# Nanobody design against a LytTR family DNA-binding domain-containing protein

The target was a LytTR family DNA-binding domain-containing protein from *Pediococcus pentosaceus*.

Target sequence: MRVEIDPNIKEGEVIIRAPEFTKNITEIQELIKRQNATQKVMTFYSGSTEFYLEVGDILFFETEDRQVRAHTENQLYTTHQRLYELEENLPIEFIRISKSCIVNVNKILALTKSCRTA

Starting nanobody, numbered sequentially along the chain: QVQLQESGGGLVQAGDSLRLSCAASGRTDGTVFMGWFRQAPGKEREFVAGILLDSGKTHYADFVKGRFTISRDNVKNTVYLQMNSLKPEDTAVYYCAALSFNSDSSSGYYYVYWGQGTQVTVSS

Predicted starting complex, target first:
Amino acid sequence: MRVEIDPNIKEGEVIIRAPEFTKNITEIQELIKRQNATQKVMTFYSGSTEFYLEVGDILFFETEDRQVRAHTENQLYTTHQRLYELEENLPIEFIRISKSCIVNVNKILALTKSCRTA
Amino acid sequence: QVQLQESGGGLVQAGDSLRLSCAASGRTDGTVFMGWFRQAPGKEREFVAGILLDSGKTHYADFVKGRFTISRDNVKNTVYLQMNSLKPEDTAVYYCAALSFNSDSSSGYYYVYWGQGTQVTVSS
């Protein structure tokens, strides 16, 4: 395996060279997709403490009292980004469903009564 | 509340096309989003495609972009998934989901409704 590090590129790439397409290559592709989806890390806050969270763990973002909150299964965090900025920066599984809410469709099974609207 | 009925699944060969349908019934006036998810044996359910019902804006998972197209019929409360160039790895149970506002609760929440799923099998 050859790994090259290029500090001049903004996004990494993975090149697989093989004589034929196999099941092992499919499994590698799935692992890479999983890493990209779950490895985006953003800054969040709880009180005065900064947290660096993988965004894939977030169930939804919502606005309340002019504050953007990020809900996980266990804790509530805040962010300094507004919903329109989050909409631009988040992975494609985050969908803005209203003026006050962005949901993670990969966590949609956990949203039975979680997201409120204006 | 909202009932979802998927149809259009079946057994096809690699390279074929299928069109899935999801008909929504019940109290659909609060539905803001409809989409498709899939679950292959031994894997977790994953997002495939979705559409915002107000704007018609569409969203696609990276792995299906370019091969699948989501659309809707505004009159019939029906969402379609056109699946082209199917591959064996697309084999899964495909679920329709709707995110709907339910005003019966005292605070007004969004609820997620699921169909029963339709099997798509792609043989080599």

All structures and outcomes came from computational predictions, and none was measured.

## Trial 1

The starting binder received valine in place of Gly108 and phenylalanine in place of Tyr109, both in CDR3. Gly108 had grazed target Arg116 and Thr117, while Tyr109 had rested against Arg116.

Predicted binding was essentially unchanged, so the start remained the running best. The valine found no steady partner, the phenylalanine only brushed target Cys115, and binder Tyr110 lost its backbone hydrogen bond to that cysteine.

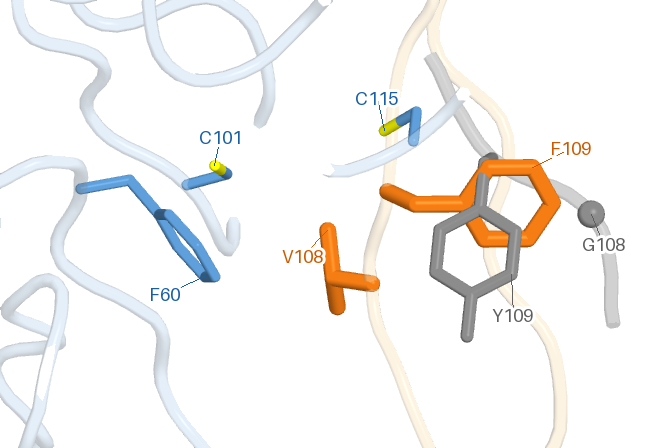
Val108 and Phe109 (orange) in place of glycine and tyrosine (gray, old binder overlaid on the new pose), near target Phe60, Cys101 and Cys115 (blue). The close-ups each come from a single predicted structure, whose polar contacts are dashed; the discussion ignores those that don't recur across predictions.

## Trial 2

Valine went in place of His59 in CDR2, and glutamine in place of Tyr109. The old residues had touched target Ile95 and Arg116, respectively.

The variant was predicted to bind about as well and was not kept. Val59 still met target Ile95, whereas Gln109 made no lasting contact, suggesting that the tyrosine's contact with the arginine was worth little.

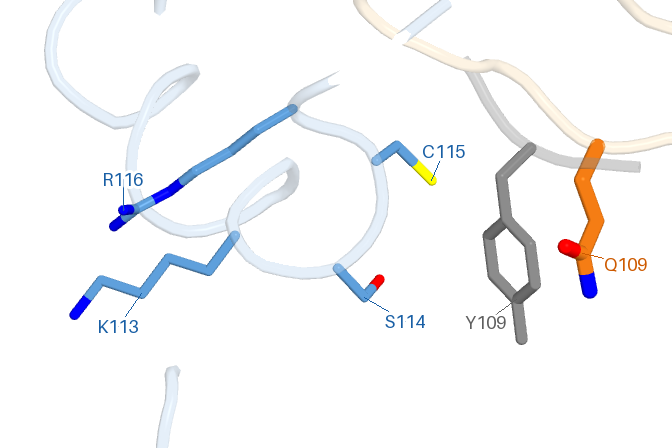
Glutamine in place of Tyr109, beside target Lys113 through Arg116.

## Trial 3

CDR3 took serine in place of Asp104, which had no steady partner, and leucine in place of Tyr111, which had skimmed target Thr112 and Lys113.

Expected binding stayed level, leaving the running best as it was. Neither new residue engaged the target. Binder Tyr110 again lost its hydrogen bond to target Cys115, which therefore appeared dispensable.

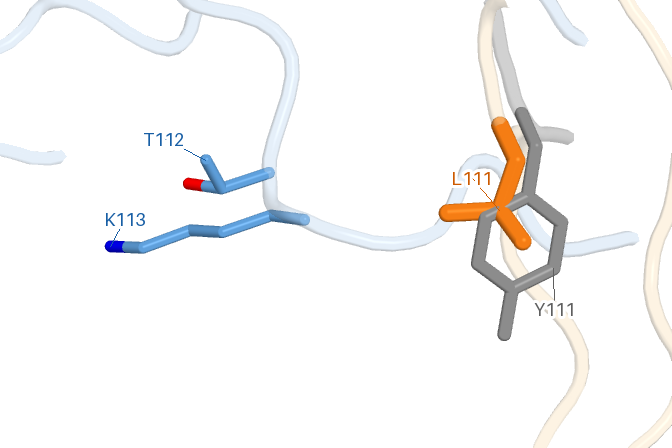
Leucine in place of Tyr111, near target Thr112 and Lys113.

## Trial 4

This trial put isoleucine in place of Leu99 and phenylalanine in place of Tyr111, both in CDR3. Leu99 had leaned on target Ile97, and Tyr111 had lightly touched target Thr112 and Lys113.

The pair was predicted to strengthen binding greatly and was carried forward. Ile99 spanned target Ile97 and Ile108, while Phe111 grazed target Cys115. Binder Phe33 also reached target Ile97, and framework Trp114 gained a hydrogen bond to target Thr112. Isoleucine's branching near the backbone may have suited this hydrophobic surface, though neither replacement was tested alone.

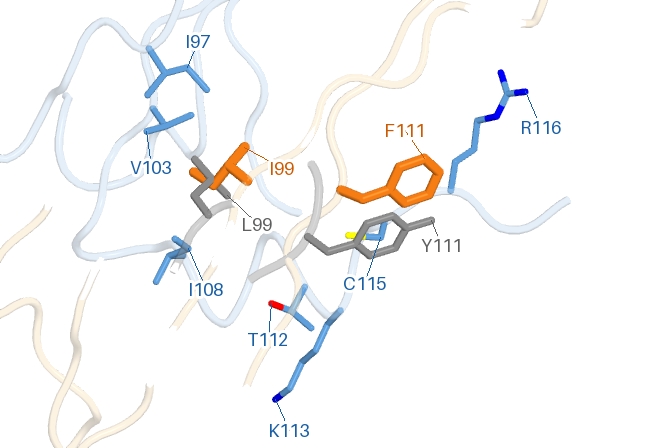
Isoleucine in place of Leu99 and phenylalanine in place of Tyr111, with target Ile97, Ile108 and Cys115.

## Trial 5

Leucine returned in place of Ile99 and tyrosine in place of Phe111, along with valine in place of Tyr109. The outgoing residues had contacted target Ile97 and Ile108, Cys115 (faintly), and Arg116, respectively.

This design was expected to be a weaker binder than the running best and was dropped. Leu99 reached only target Ile97, and the recent gains at binder Phe33 and Trp114 disappeared. That supported the value of the Ile99 and Phe111 pair, although Val109 may have contributed to the loss.

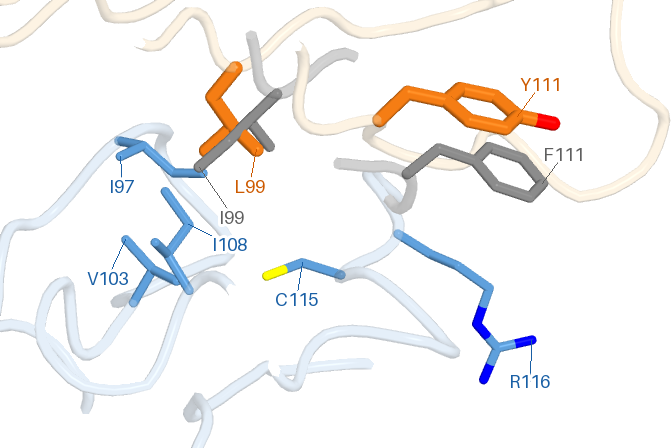
Leucine in place of Ile99 and tyrosine in place of Phe111, with target Ile97, Ile108 and Cys115.

## Trial 6

The replacements were tyrosine in place of Phe33 in CDR1 and threonine in place of Leu52 in CDR2. Phe33 had covered target Ile95 and Ile97, and Leu52 had also met Ile97.

The variant was predicted to bind worse and was set aside. Tyr33 kept both partners, but Thr52 only skimmed target Arg96 and Ile97. A hydroxyl beside hydrophobic residues, or the loss of leucine's bulk, may have outweighed a salt bridge gained between binder Lys57 and target Glu87.

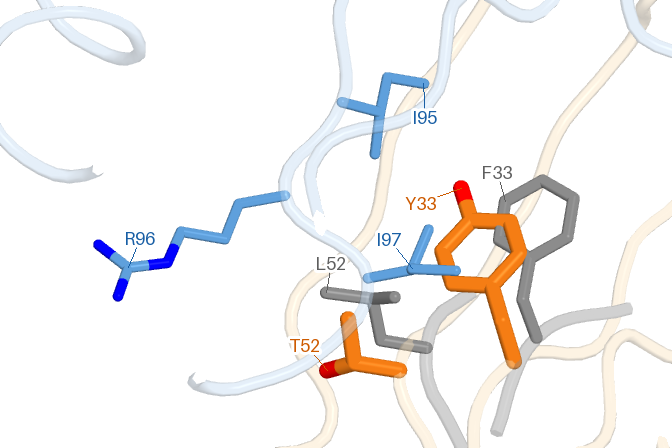
Tyrosine in place of Phe33 and threonine in place of Leu52, along target Ile95, Arg96 and Ile97.

## Trial 7

The binder took isoleucine in place of Leu53, proline in place of Tyr110 and alanine in place of Val112. Leu53 had no steady contact. In CDR3, Tyr110 had lain against target Ile97 and Cys101 and hydrogen-bonded to Ser98, while Val112 had touched target Ile108.

Predicted to bind better, this became the running best. The pose shifted, setting Pro110 against target Phe60 and Cys101, and Ala112 formed backbone hydrogen bonds with target Leu111 and Lys113. Binder Phe101 and Tyr109 gained contacts too, while Ile53 made none. The smaller side chains plausibly let CDR3 approach closely enough to pair with the target's backbone.

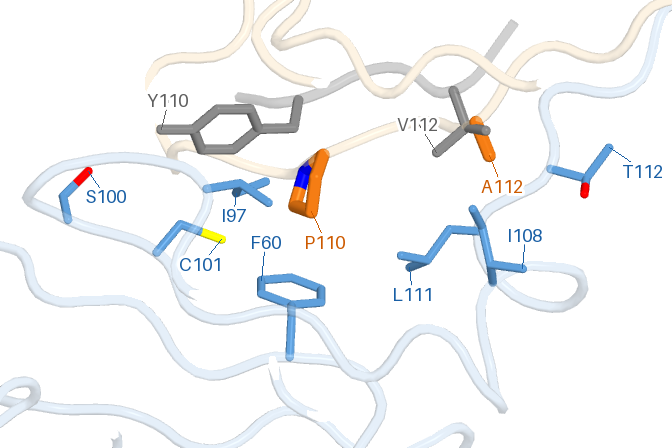
Proline in place of Tyr110 and alanine in place of Val112, with target Phe60, Cys101, Ile108 and Leu111.

## Trial 8

Valine went in place of Phe33, serine in place of Asn102 and threonine in place of Phe111. Phe33 had sat on target Ile95 and Ile97, and Phe111 on target Lys113. Asn102 had lacked a regular partner.

The replacements were predicted to weaken binding sharply and were discarded. No reliable arrangement of the complex emerged, so contacts could not explain the result, though removing two aromatic rings from the interface was a plausible cause.

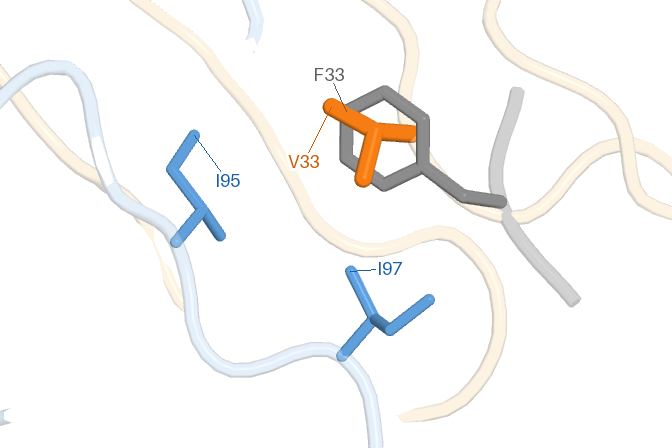
Valine in place of Phe33, near target Ile95 and Ile97.

## Trial 9

This variant carried tyrosine in place of both Phe33 and Phe111, and glutamine in place of Pro110. On the target, Phe33 had touched Ile95 and Ile97, Phe111 had touched Lys113, and Pro110 had met Phe60 and Cys101.

It was expected to be a far weaker binder and was not retained. In a shifted pose, Tyr33 exchanged target Ile97 for Val105, Gln110 kept only target Cys101, and Tyr111 left the lysine. Added polarity probably suited these largely nonpolar contacts poorly.

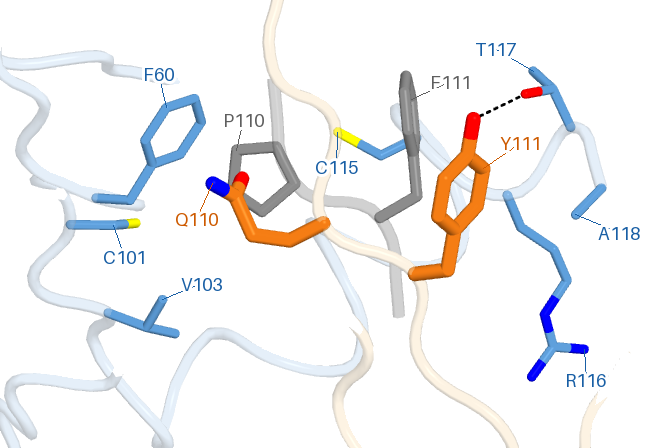
Glutamine in place of Pro110 and tyrosine in place of Phe111, with target Phe60, Cys101 and Cys115.

## Trial 10

CDR3 received arginine in place of Ser106, which had no stable contact, and methionine in place of Pro110, the partner of target Phe60 and Cys101.

The design was predicted to bind worse, and the running best stood. Arg106 found no partner. Met110 kept the proline's contacts and added target Val103, Leu111 and Cys115, but the pose moved and binder Tyr109 and Phe111 lost contacts. The longer side chain seemed to gain its reach at its neighbours' expense.

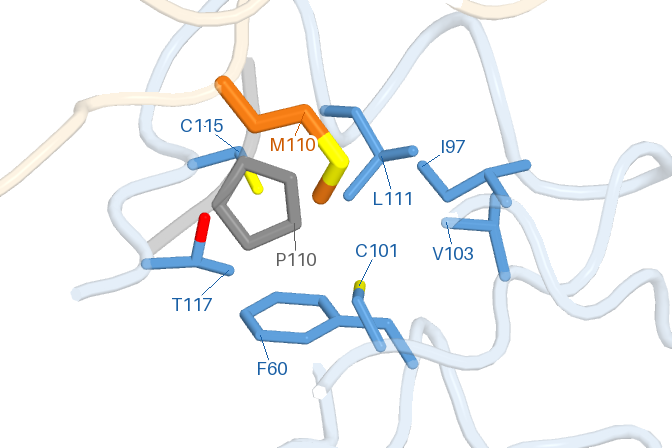
Methionine in place of Pro110, among target Phe60, Cys101, Val103, Leu111 and Cys115.

## Trial 11

Methionine was tried in place of Val32 in CDR1, with tyrosine in place of Pro110. The valine had rested on target Ile97, and the proline on target Phe60 and Cys101.

Much weaker binding was predicted, and neither replacement was kept. Met32 only brushed target Ile97 and Ser98. Tyr110 met target Phe60, Ile97 and Cys101, but binder Phe101 and Tyr109 lost contacts as the pose changed. Both positions may have had little room for extra bulk.

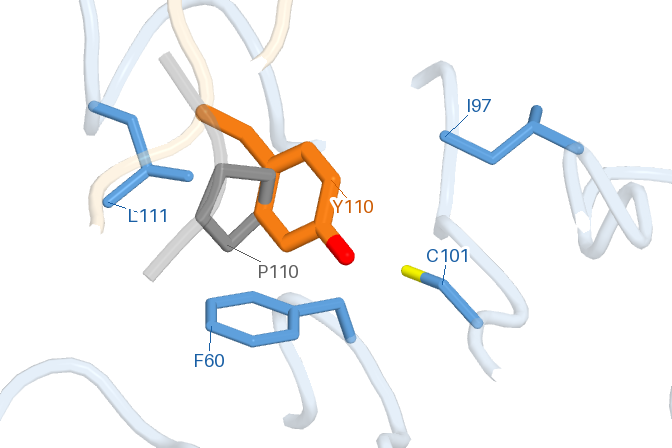
Tyrosine in place of Pro110, with target Phe60, Ile97, Cys101 and Leu111.

## Trial 12

Leucine went in place of both Ile53 and Phe111, and tyrosine in place of Pro110. Ile53 had no steady partner, Phe111 had lain along target Lys113, and Pro110 had touched target Phe60 and Cys101.

This combination was predicted to bind far worse and was dropped. Tyr110 settled on target Ile97 and Cys115, and the leucine at 111 scarcely reached the lysine. Framework Phe37 and Arg45 lost target Ile108 and Leu109, suggesting that the shift in pose disturbed contacts well beyond the loops.

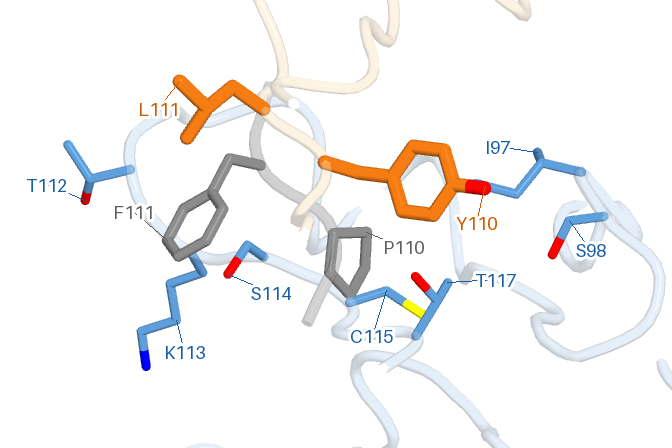
Tyrosine in place of Pro110 and leucine in place of Phe111, with target Ile97, Lys113 and Cys115.

## Trial 13

The trial placed tyrosine in place of both Phe33 and Leu52, and valine in place of Gly108. Phe33 had contacted target Ile95 and shared target Ile97 with Leu52, while Gly108 had just reached target Phe60.

The result was expected to be a much weaker binder and was not adopted. Its placement was too uncertain to assign contacts. Two tyrosines may have crowded the surface around target Ile97, but the valine could not be excluded as a cause.

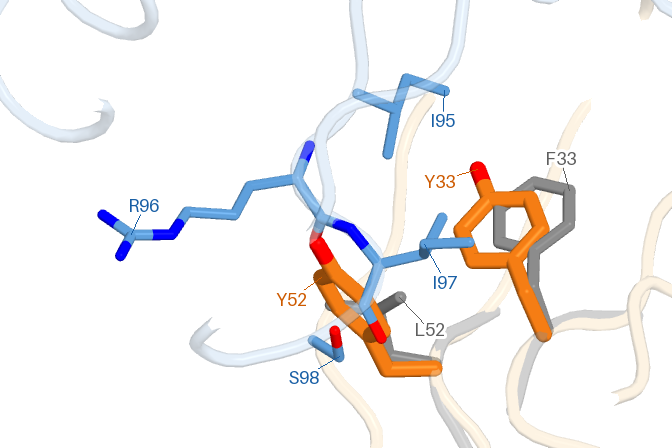
Tyrosine in place of Phe33 and Leu52, overlaid on the earlier design's pose beside target Ile95 through Ser98.

## Trial 14

Tyrosine returned in place of Pro110 and valine in place of Ala112. The proline had met target Phe60 and Cys101, and the alanine's backbone had paired with target Leu111 and Lys113.

The reversal was predicted to weaken binding and was not kept. Tyr110 regained its hydrogen bond to target Ser98, but Val112 touched only target Ile108, without the backbone pairing. Because binder Ile53 stayed in place, this pointed to Pro110 and Ala112, as a pair, behind the gain in trial 7.

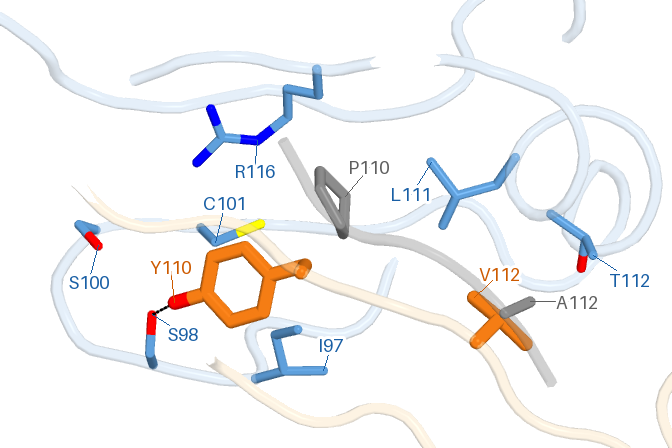
Tyrosine in place of Pro110 and valine in place of Ala112, with target Ile97, Ser98, Cys101 and Leu111.

## Trial 15

The binder received glutamine in place of Ile99, which had nestled against target Val103 and Ile108, and serine in place of Phe111, the partner of target Lys113.

The variant was predicted to bind far worse, leaving the running best unchanged. No dependable pose was found from which to read contacts. A polar amide on a hydrophobic patch and the loss of an aromatic ring were both possible costs.

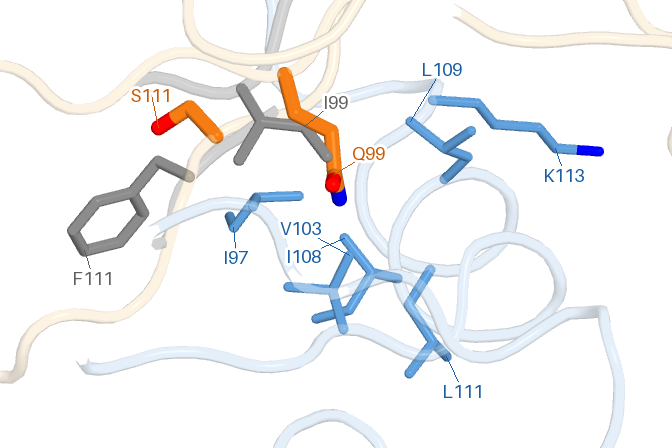
Glutamine in place of Ile99 and serine in place of Phe111, with target Val103, Ile108 and Lys113.

## Trial 16

Proline went in place of Ser107 and aspartate in place of Phe111. The serine had made no consistent contact, while the phenylalanine had leaned on target Lys113.

The pair was predicted to weaken binding and was set aside. Pro107 stayed unengaged, and Asp111 formed a salt bridge with target Arg116. That charge pair apparently failed to make up for the lost ring, although proline could also have strained the loop.

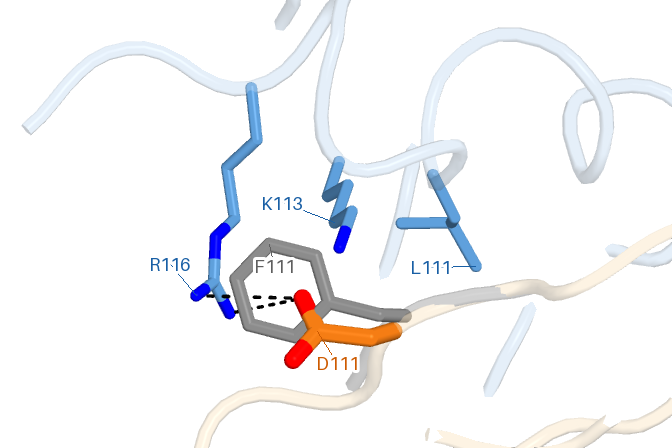
Aspartate in place of Phe111, near target Leu111, Lys113 and Arg116.

## Trial 17

The replacements were asparagine in place of Leu52, which had rested on target Ile97, and aspartate in place of Asn102, a CDR3 residue without a steady partner.

This design was expected to be a stronger binder and became the running best. Asn52 hydrogen-bonded to the backbone of target Arg96, and Asp102 formed a salt bridge with target Lys113. Binder Val32 gained target Ser98, while binder Phe101 lost target Ile97. Polar groups probably worked here because each found a matching partner, though their contributions were not separated.

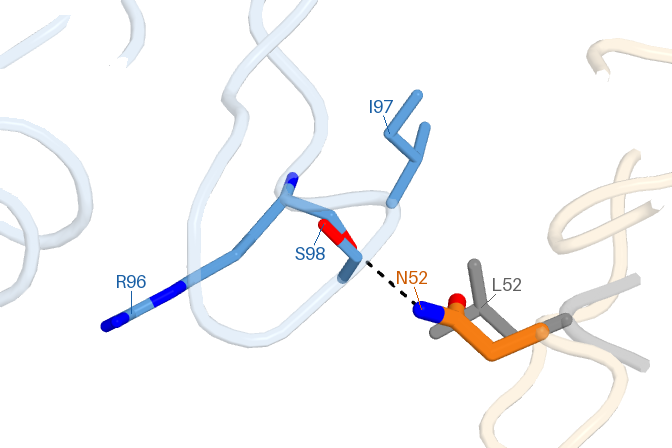
Asparagine in place of Leu52, beside target Arg96, Ile97 and Ser98.

## Trial 18

CDR3 took glycine in place of Pro110 and leucine in place of Phe111. The proline had fitted against target Phe60, Cys101 and Val103, and the phenylalanine against target Lys113.

These replacements were predicted to weaken binding greatly and were discarded. The pose shifted, with Gly110 making backbone hydrogen bonds to target Ser114 and Cys115 and the leucine only grazing target Thr112 and Ser114. Binder Asp102 lost its salt bridge. A more flexible loop with less hydrophobic surface probably slipped from its earlier position.

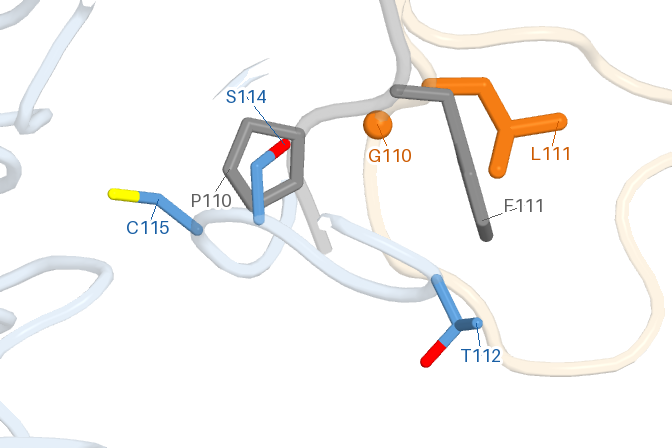
Glycine in place of Pro110 and leucine in place of Phe111, with the old binder overlaid on the new pose near target Thr112, Ser114 and Cys115.

## What the predictions favored

The overall best design came from trial 17 and was predicted to bind far better than the start, with a confidently modelled interface. Its replacements were Asn52, Ile53, Ile99, Asp102, Pro110, Phe111 and Ala112.

Final sequence: QVQLQESGGGLVQAGDSLRLSCAASGRTDGTVFMGWFRQAPGKEREFVAGINIDSGKTHYADFVKGRFTISRDNVKNTVYLQMNSLKPEDTAVYYCAAISFDSDSSSGYPFAYWGQGTQVTVSS

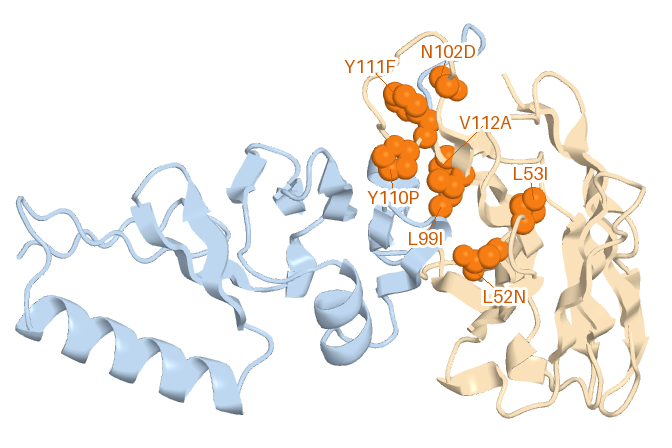
The whole final complex, with the target pale blue, the binder pale orange and side chains that differ from the start as orange spheres.

The predictions favored hydrophobic cover for target Ile95, Ile97, Val103, Val105 and Ile108. Binder Val32, Phe33 and Ile99 supplied it, together with framework Phe37, Phe47 and Trp114, which were never varied. In CDR3 they favored a compact proline at 110 against target Phe60, phenylalanine at 111 along target Lys113, and a small alanine at 112 whose backbone paired with the target's. Polar residues fitted where they had specific partners: binder Asn52 with the backbone of target Arg96, binder Asp102 with target Lys113, and binder Lys57 with target Glu87.

The predictions argued against tyrosine or valine at binder position 33, leucine or glutamine at 99, and replacing Pro110 or Phe111 once both were present. These preferences were inferred from combined replacements. Extra contacts at one position tended not to improve predicted binding when neighbouring residues lost theirs.